The target is a bacterial uridine kinase, an enzyme that phosphorylates uridine and cytidine.

Target sequence: MERIIEKARALLASKGSAVIALDGRAAAGKTTLAAALAERLNAEVIHMDDFFLPPELRTAERLSLPGGNVHYERFSAEVADGILSGKPFEYSVFDCSIMGVSGKKRVTPDGVTIVEGAYALHPQIPDIYDIKVFVTAPLETRLERILRRNGSEKLEAFRRRWIPLEEAYFSAFGIENKCDIVIEQLRGL

The starting design is a 90-residue minibinder: MEGLSRREQAEVILGMMAAFDPTYDPESPLVRLGQAWINRRGFKAVYATFQAMSEEEQEELAAFKERLARGEPLSDEEVERAVRIWEAHE

Co-folded model of the target and the binder:
């Protein structure tokens, strides 16, 4: 979106860096938008999907909290602090498929950094963001995309678990209302 | 897994692994099987066994898990491999 690029370039000119949050609904096009913005802005991209809560922390109490399925403590310690430092940093990737850390990713936050994923604007994460974007699309469109990309079993996990959890998070914290820009994507960029 | 065939044991092992993976449908037969056995054996014990595995062993089991979840059968050799990985760490 040109409006996001315009804002980011103004921040680059005025203070030398910009941090963009792309929060919003599953399969609404956040990942595609992040890739397109990263190409246009030469930006680093950090994915919230790397921060699933590990099983040893999945208590009934934690999982009842809006966004409690995300390891926002680790995101804050490994990513938010790193972004605020302005120096290169690494963060660990948690991979649910193997129930553990699958590796590390490196980020150099000296220009534009994009944090992409639902829960990026969780209140427990320090407010590191210059530009806050909410990405959405109609439910039927998002379900069709999930089916095509992930198959029917994963679609049921989204339908029964992930979509309701996201809606609870958006409602509990007024996430859309916190965003500077709202984008509804009916098609890819 | 007293009284189970090796194939049944592999299905239980992979079902337990799937039950820890929140990207799976919690109502699927594989996840339901895994959850029942986690409840019997204890969450901490099952999780510790999976955590003791090497990254390569975990990746191997994860691939078998994905195939079973799609309804694709494992060969006898793959079944034996899954059970041997589990037995090495239980």
């Amino acid at each position: 979106m040109e409006r996001i690029i315009e804002k980011a370039r103004a921040l680059l000119a005025s203070k030398g860096s910009a941090v963009i949050a792309l929060d919003g609904r599953a399969a609404a096009g956040k990942t595609t938008l992040a890739a397109a913005l990263a190409e246009r802005l030469n930006a680093e991209v950090i994915h919230m999907d790397d921060f699933f809560l590990p099983p040893e922390l999945r208590t009934a109490e934690r999982l009842s909290l809006p966004g409690g399925n995300v390891h926002y403590e680790r995101f804050s310690a490994e990513v938010a602090d790193g972004i605020l430092s302005g120096k290169p940093f690494e963060y660990s990737v948690f991979d649910c498929s193997i129930m553990g850390v699958s590796g590390k990713k490196r980020v150099t936050p000296d220009g534009v950094t994009i944090v992409e994923g639902a829960y990026a604007l969780h209140p427990q994460i320090p407010d590191i963001y210059d530009i806050k974007v909410f990405v959405t699309a109609p439910l039927e469109t998002r379900l069709e995309r999930i089916l095509r990309r992930n198959g029917s079993e994963k679609l049921e996990a989204f339908r029964r678990r992930w979509i309701p959890l996201e809606e609870a998070y958006f409602s509990a914290f007024g996430i859309e209302n916190k965003c500077d820009i709202v984008i509804e994507q009916l098609r890819g960029l | 897994m007293e009284g189970l065939s090796r194939r049944e044991q592999a299905e239980v092992i992979l079902g337990m692994m799937a039950a820890f993976d929140p990207t799976y449908d919690p109502e699927s037969p594989l996840v339901r099987l895994g959850q029942a056995w986690i409840n019997r054996r204890g969450f901490k014990a099952v999780y510790a066994t999976f955590q003791a595995m090497s990254e390569e062993e975990q990746e191997e089991l994860a691939a078998f898990k994905e195939r079973l979840a799609r309804g694709e059968p494992l060969s006898d050799e793959e079944v034996e491999r899954a059970v041997r990985i589990w037995e090495a760490h239980e």

The target's site spans three patches: P55 to R58, C96 to V101, and a highly charged helical stretch from E153 to W162. All structures and binding effects here are predicted by computation, and none is measured experimentally.

Round 1 pairs D25->R with E27->Y in the binder's loop. D25 touches target E156 and forms a salt bridge with R160, which binder E27 also contacts. The pair is predicted to be strongly damaging, and no reliable pose emerges. Losing both acids beside R160 is a plausible cause, though neither substitution is isolated.

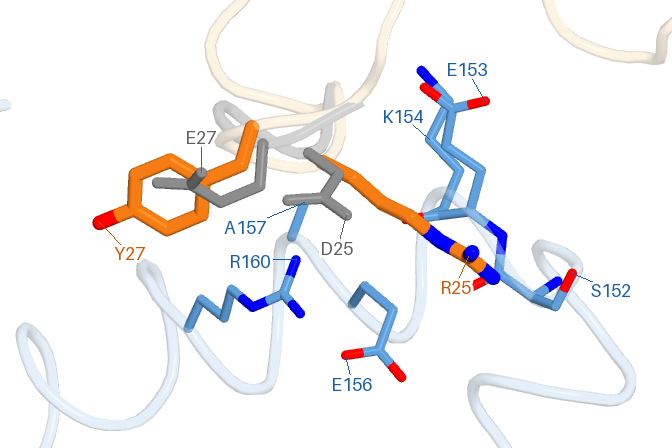
D25->R and E27->Y overlaid on the earlier pose near target E156 and R160, with old side chains gray, new ones orange and target residues blue. Each close-up shows one of several predicted models, with close polar atoms joined by dashes; the text counts only contacts that most of the models share.

Round 2 tries P22->Y. This loop proline rests against target R58, C96 and W162, while its backbone hydrogen-bonds to R161 and W162. The variant is predicted to bind worse. Its placement is uncertain; tyrosine may be too bulky or change the loop's shape.

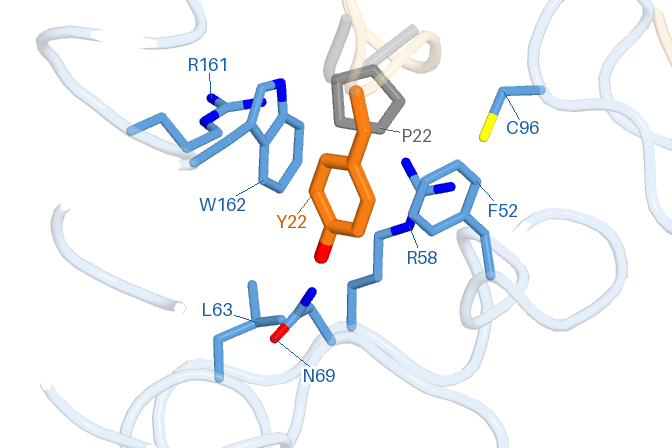
P22->Y among target R58, C96, R161 and W162.

Round 3 makes Q58->Y in helix 4, where glutamine touches target I98. The substitution is predicted to be very harmful. The binder has no dependable pose, perhaps because a rigid ring fits poorly here.

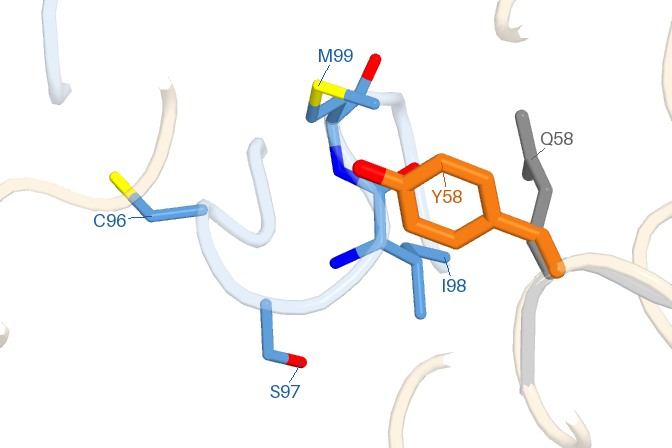
Q58->Y overlaid on the earlier pose beside target S97, I98 and M99.

Round 4 tests Y24->F at a loop tyrosine lying against target E153. It is predicted to be tolerated, with no real change, and is not kept. Phenylalanine contacts target K154 instead, and the hydroxyl appears dispensable.

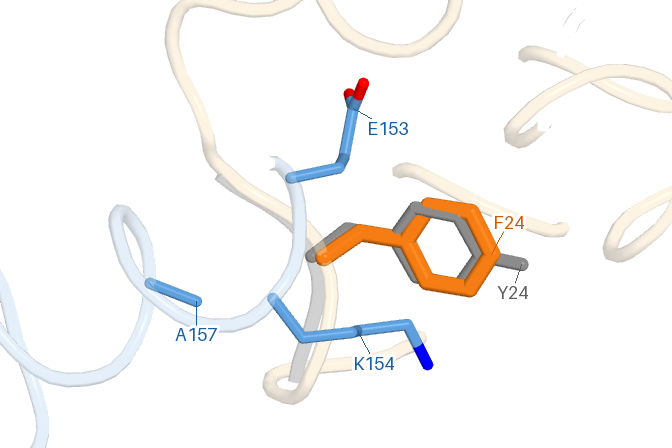
Y24->F near target E153 and K154.

Round 5 returns to the glutamine against target I98 with Q58->R. This is predicted to be highly advantageous and becomes the working design. Arginine keeps the contact and adds a hydrogen bond to the I98 backbone, while binder M17 gains contact with target I98 and M99. A long, flexible donor probably reaches a carbonyl that glutamine and tyrosine cannot engage.

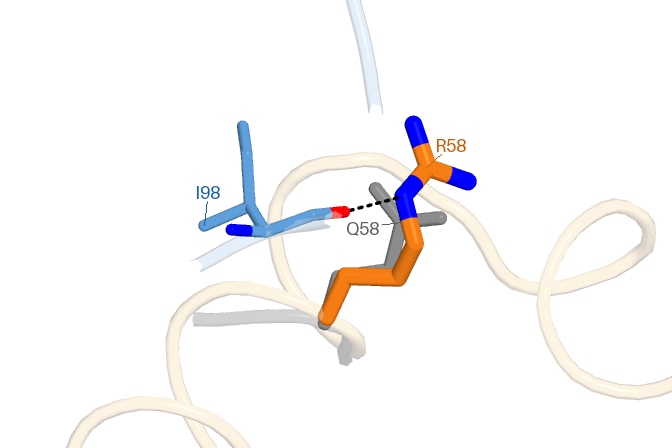
Q58->R beside target I98.

Round 6 introduces A62->S in helix 4, where alanine grazes target S97 and I98. Predicted binding is about the same, so alanine stays. Serine hydrogen-bonds to the S97 backbone and binder E55 meets I98, but the new bond may only repay the cost of shedding water.

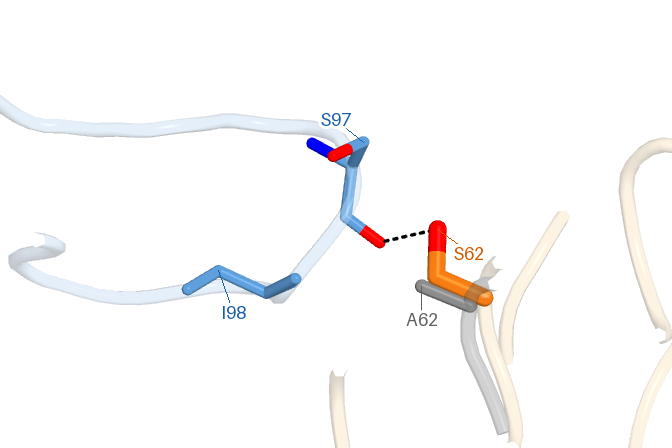
A62->S beside target S97 and I98.

Round 7 tries Y24->L, with the tyrosine now touching both target E153 and K154. The substitution is predicted to be harmless but no improvement, and is set aside. Leucine retains only K154, and binder S28 loses a hydrogen bond to E153. An aromatic ring seems unnecessary here.

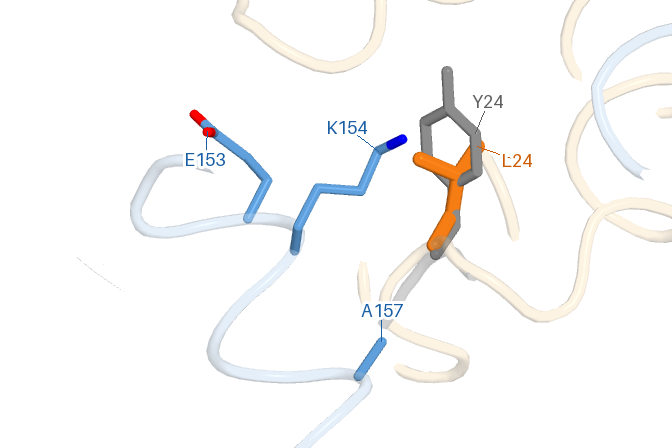
Y24->L near target E153 and K154.

Round 8 makes F50->K in helix 3, where phenylalanine leans on target M99. The variant is predicted to bind much worse and cannot be placed reliably. A charge likely suits the nonpolar methionine poorly.

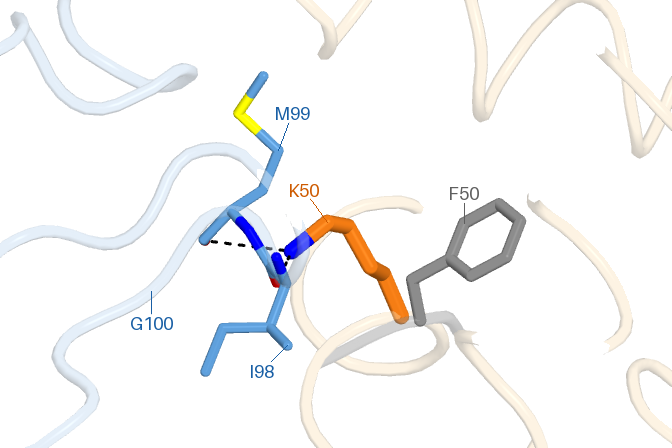
F50->K facing target I98 and M99.

Round 9 tests P22->V. In the working design, proline nestles among target F52, R58, C96 and W162. Valine is predicted to be harmful. It preserves the backbone hydrogen bonds but loses R58 and C96, suggesting that the proline ring's fit matters too.

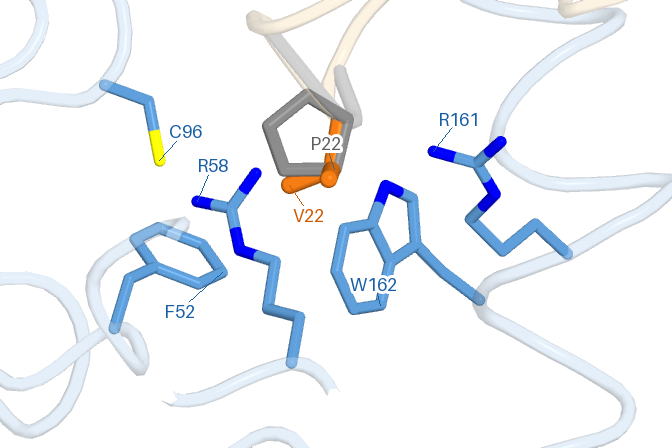
P22->V among target F52, R58, C96 and W162.

Round 10 puts a larger residue among the same neighbors, P22->W. This is predicted to be damaging. Tryptophan keeps the backbone bonds and reaches target L53, L63, N69 and R161, but gives up F52 and C96. Binder P26 gains target R160, while binder Y24 loses target K154. With tyrosine, valine and tryptophan all falling short, proline's compact shape and backbone constraint probably count for more than added surface.

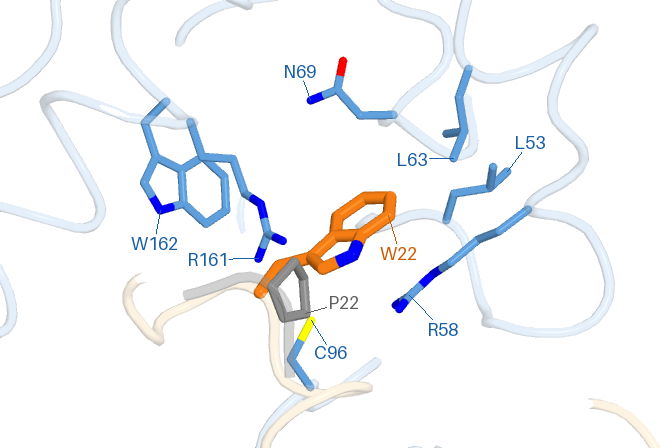
P22->W among target L53, R58, L63, N69 and W162.

Round 11 makes D21->A at a loop aspartate touching target C96. The substitution is predicted to be severely damaging, leaving no trustworthy pose. That contact alone hardly explains the effect; aspartate may help shape the loop.

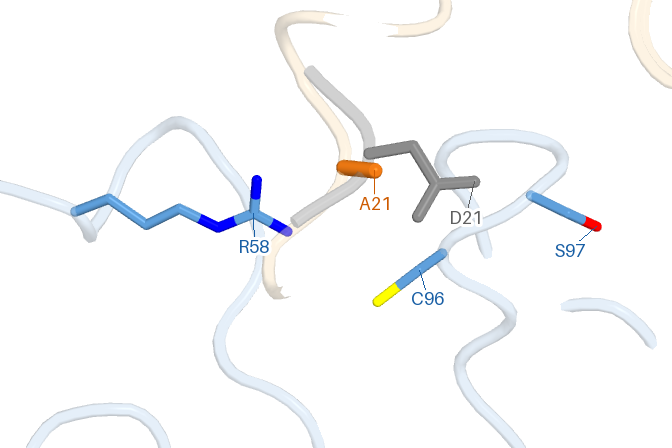
D21->A overlaid on the earlier pose near target R58, C96 and S97.

Round 12 tries Y47->V in helix 3. Tyrosine covers target P55, E56 and M99 and hydrogen-bonds to E56. The variant is predicted to bind far worse. Valine retains only P55, and binder Y24, S28 and E66 lose interactions with target E153 or K154. The short side chain apparently cannot span the patches, and the whole binder may shift.

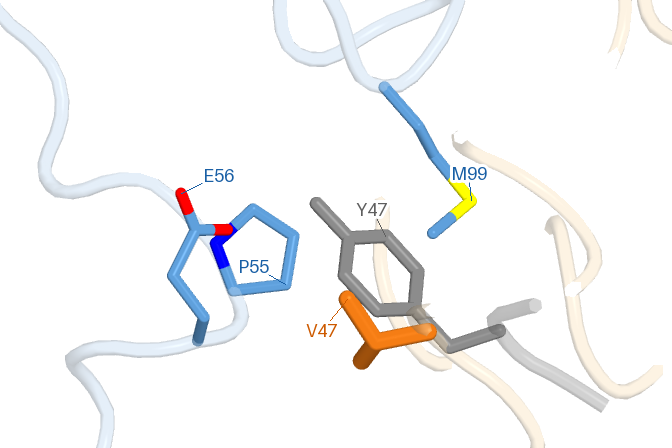
Y47->V facing target P55, E56 and M99.

Round 13 revisits the aspartate beside target C96 with D21->M. Methionine is predicted to be very harmful, and the binding geometry is unresolved. Since small and long nonpolar replacements both fare badly, aspartate's charge or hydrogen bonding probably matters.

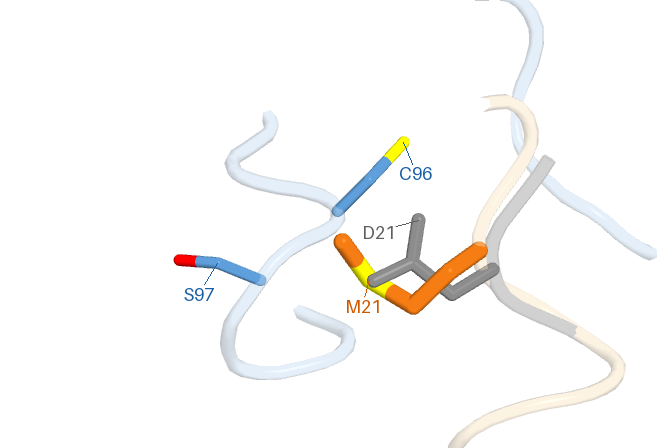
D21->M near target C96 and S97.

Round 14 introduces E55->I in helix 4, where glutamate only skims target I98, V101 and S102. It is predicted to be helpful and joins Q58->R in the working design. Isoleucine just brushes I98 and V101, while binder M17 loses target I98 and binder Y47 loses target M99. The contacts do not explain the gain, although removing a charge near nonpolar residues may help.

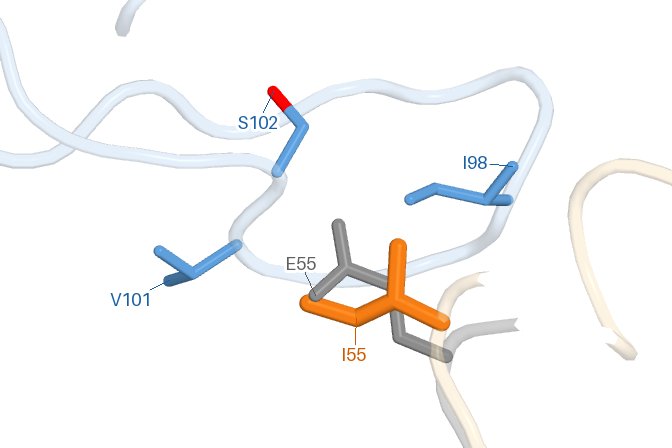
E55->I near target I98, V101 and S102.

Round 15 combines F20->A in helix 1 with I38->L in helix 2. F20 sits against target P55 and M99, with a backbone hydrogen bond to target R58; I38 has no persistent target contact. The pair is predicted to bind worse. Alanine keeps that bond and M99 but loses P55, and leucine stays off the interface. Binder M17 and Y47 recover their lost contacts, yet binder R58 loses its bond to I98. The missing ring is a plausible cause, but an effect of I38->L cannot be excluded.

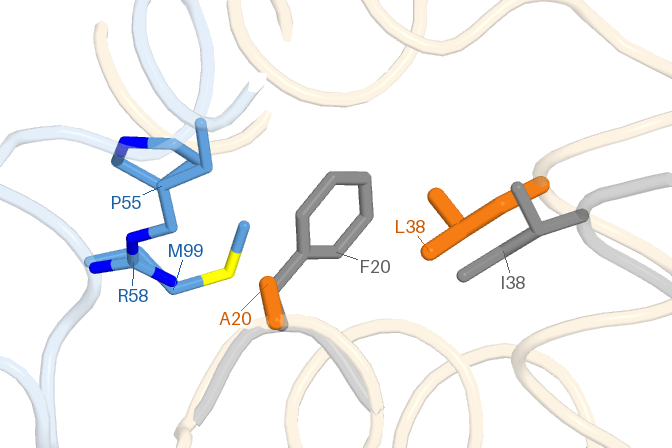
F20->A and I38->L with target P55, R58 and M99.

Round 16 makes the reversion R58->Q, replacing the binder arginine that touches target I98 and bonds to its backbone. This is predicted to be strongly damaging. Glutamine keeps the contact without the bond, and binder Y47 regaining target M99 does not compensate. The result supports that bond as the source of arginine's advantage.

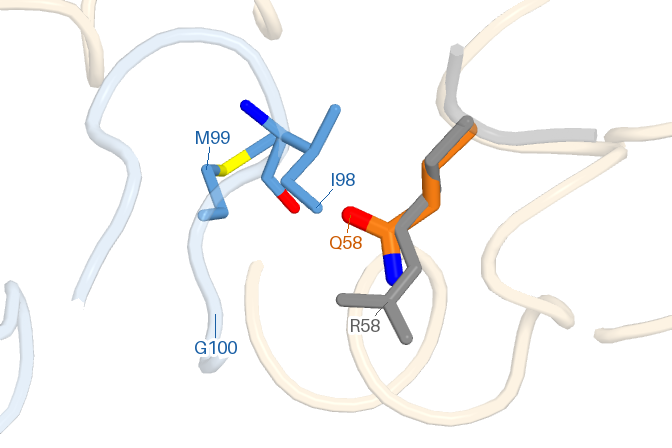
Binder R58->Q beside target I98 and M99.

Round 17 pairs Y24->H with E59->K. The loop tyrosine contacts target E153 and K154, while the helix 4 glutamate lightly brushes target I98. Together they are predicted to be advantageous, and both enter the working design. Histidine hydrogen-bonds to E153 and K154, whereas lysine remains peripheral. Binder A69 gains contact with E153, but binder T23 stops packing against K154, and binder S28 and K65 lose their bonds to target E153 and S97. Histidine can donate and accept hydrogen bonds, which may suit this charged pair better than phenylalanine or leucine does, but its share of the gain is not isolated.

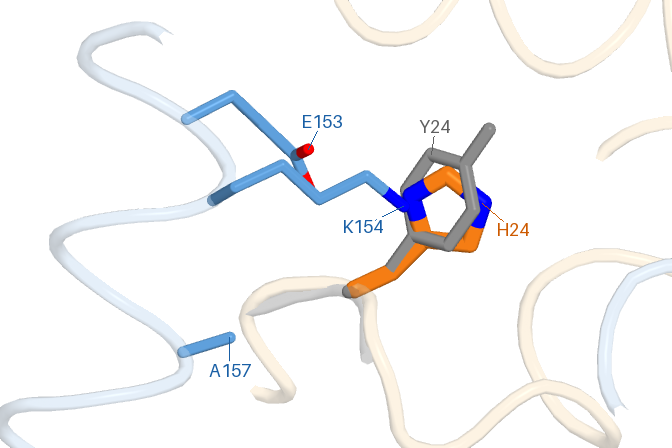
Y24->H near target E153 and K154.

Round 18 combines R58->Q with K65->V in helix 4. The arginine bonds to the backbone of target I98, and the lysine now only grazes target S97. The combination is predicted to be harmful and is dropped. Glutamine touches I98 without the bond, valine makes no lasting contact, and binder H24 loses its bond to target K154. Losing arginine could account for this, as round 16 suggests; valine's own effect is unknown.

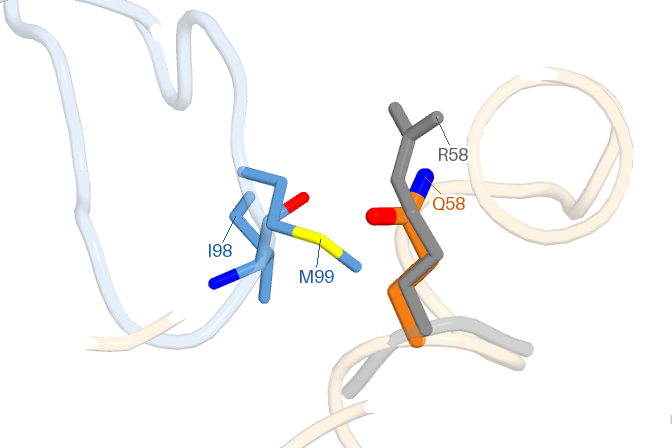
Binder R58->Q next to target I98 and M99.

The best design comes from round 17 and carries Y24->H, E55->I, Q58->R and E59->K. It is predicted to bind far better than the start, with a confidently modelled interface.

Final sequence: MEGLSRREQAEVILGMMAAFDPTHDPESPLVRLGQAWINRRGFKAVYATFQAMSIEERKELAAFKERLARGEPLSDEEVERAVRIWEAHE

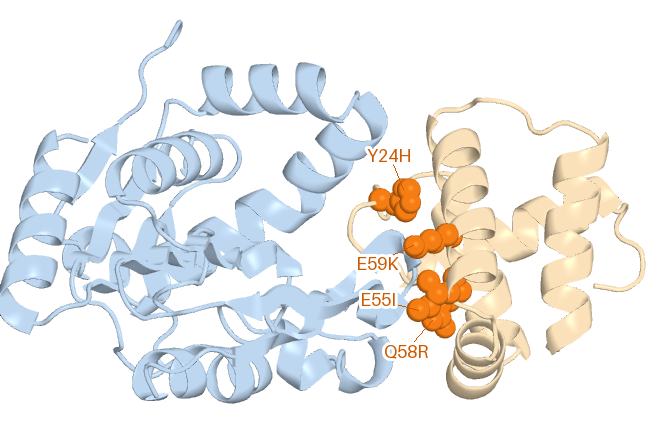
The final complex, with the target pale blue, the binder pale orange and side chains that differ from the start as orange spheres.

For this target, the predictions favor a binder loop with aspartate at 21 and proline at 22, set against target C96 and W162. They favor aromatic side chains over target P55 and M99: binder Y47, which also bonds to target E56, binder F50 and probably F20. At binder position 58 they strongly favor arginine, which reaches the backbone of target I98, and at 55 they prefer isoleucine to glutamate. Acids at binder 25 and 27 near target R160, and histidine at 24 with lysine at 59, are supported only as pairs.

Binder position 24 also tolerates phenylalanine or leucine, and 62 tolerates serine, without predicted gain. The predictions argue against replacing P22, making 21 nonpolar, shortening Y47 to valine, placing lysine at 50, or using glutamine or tyrosine at 58.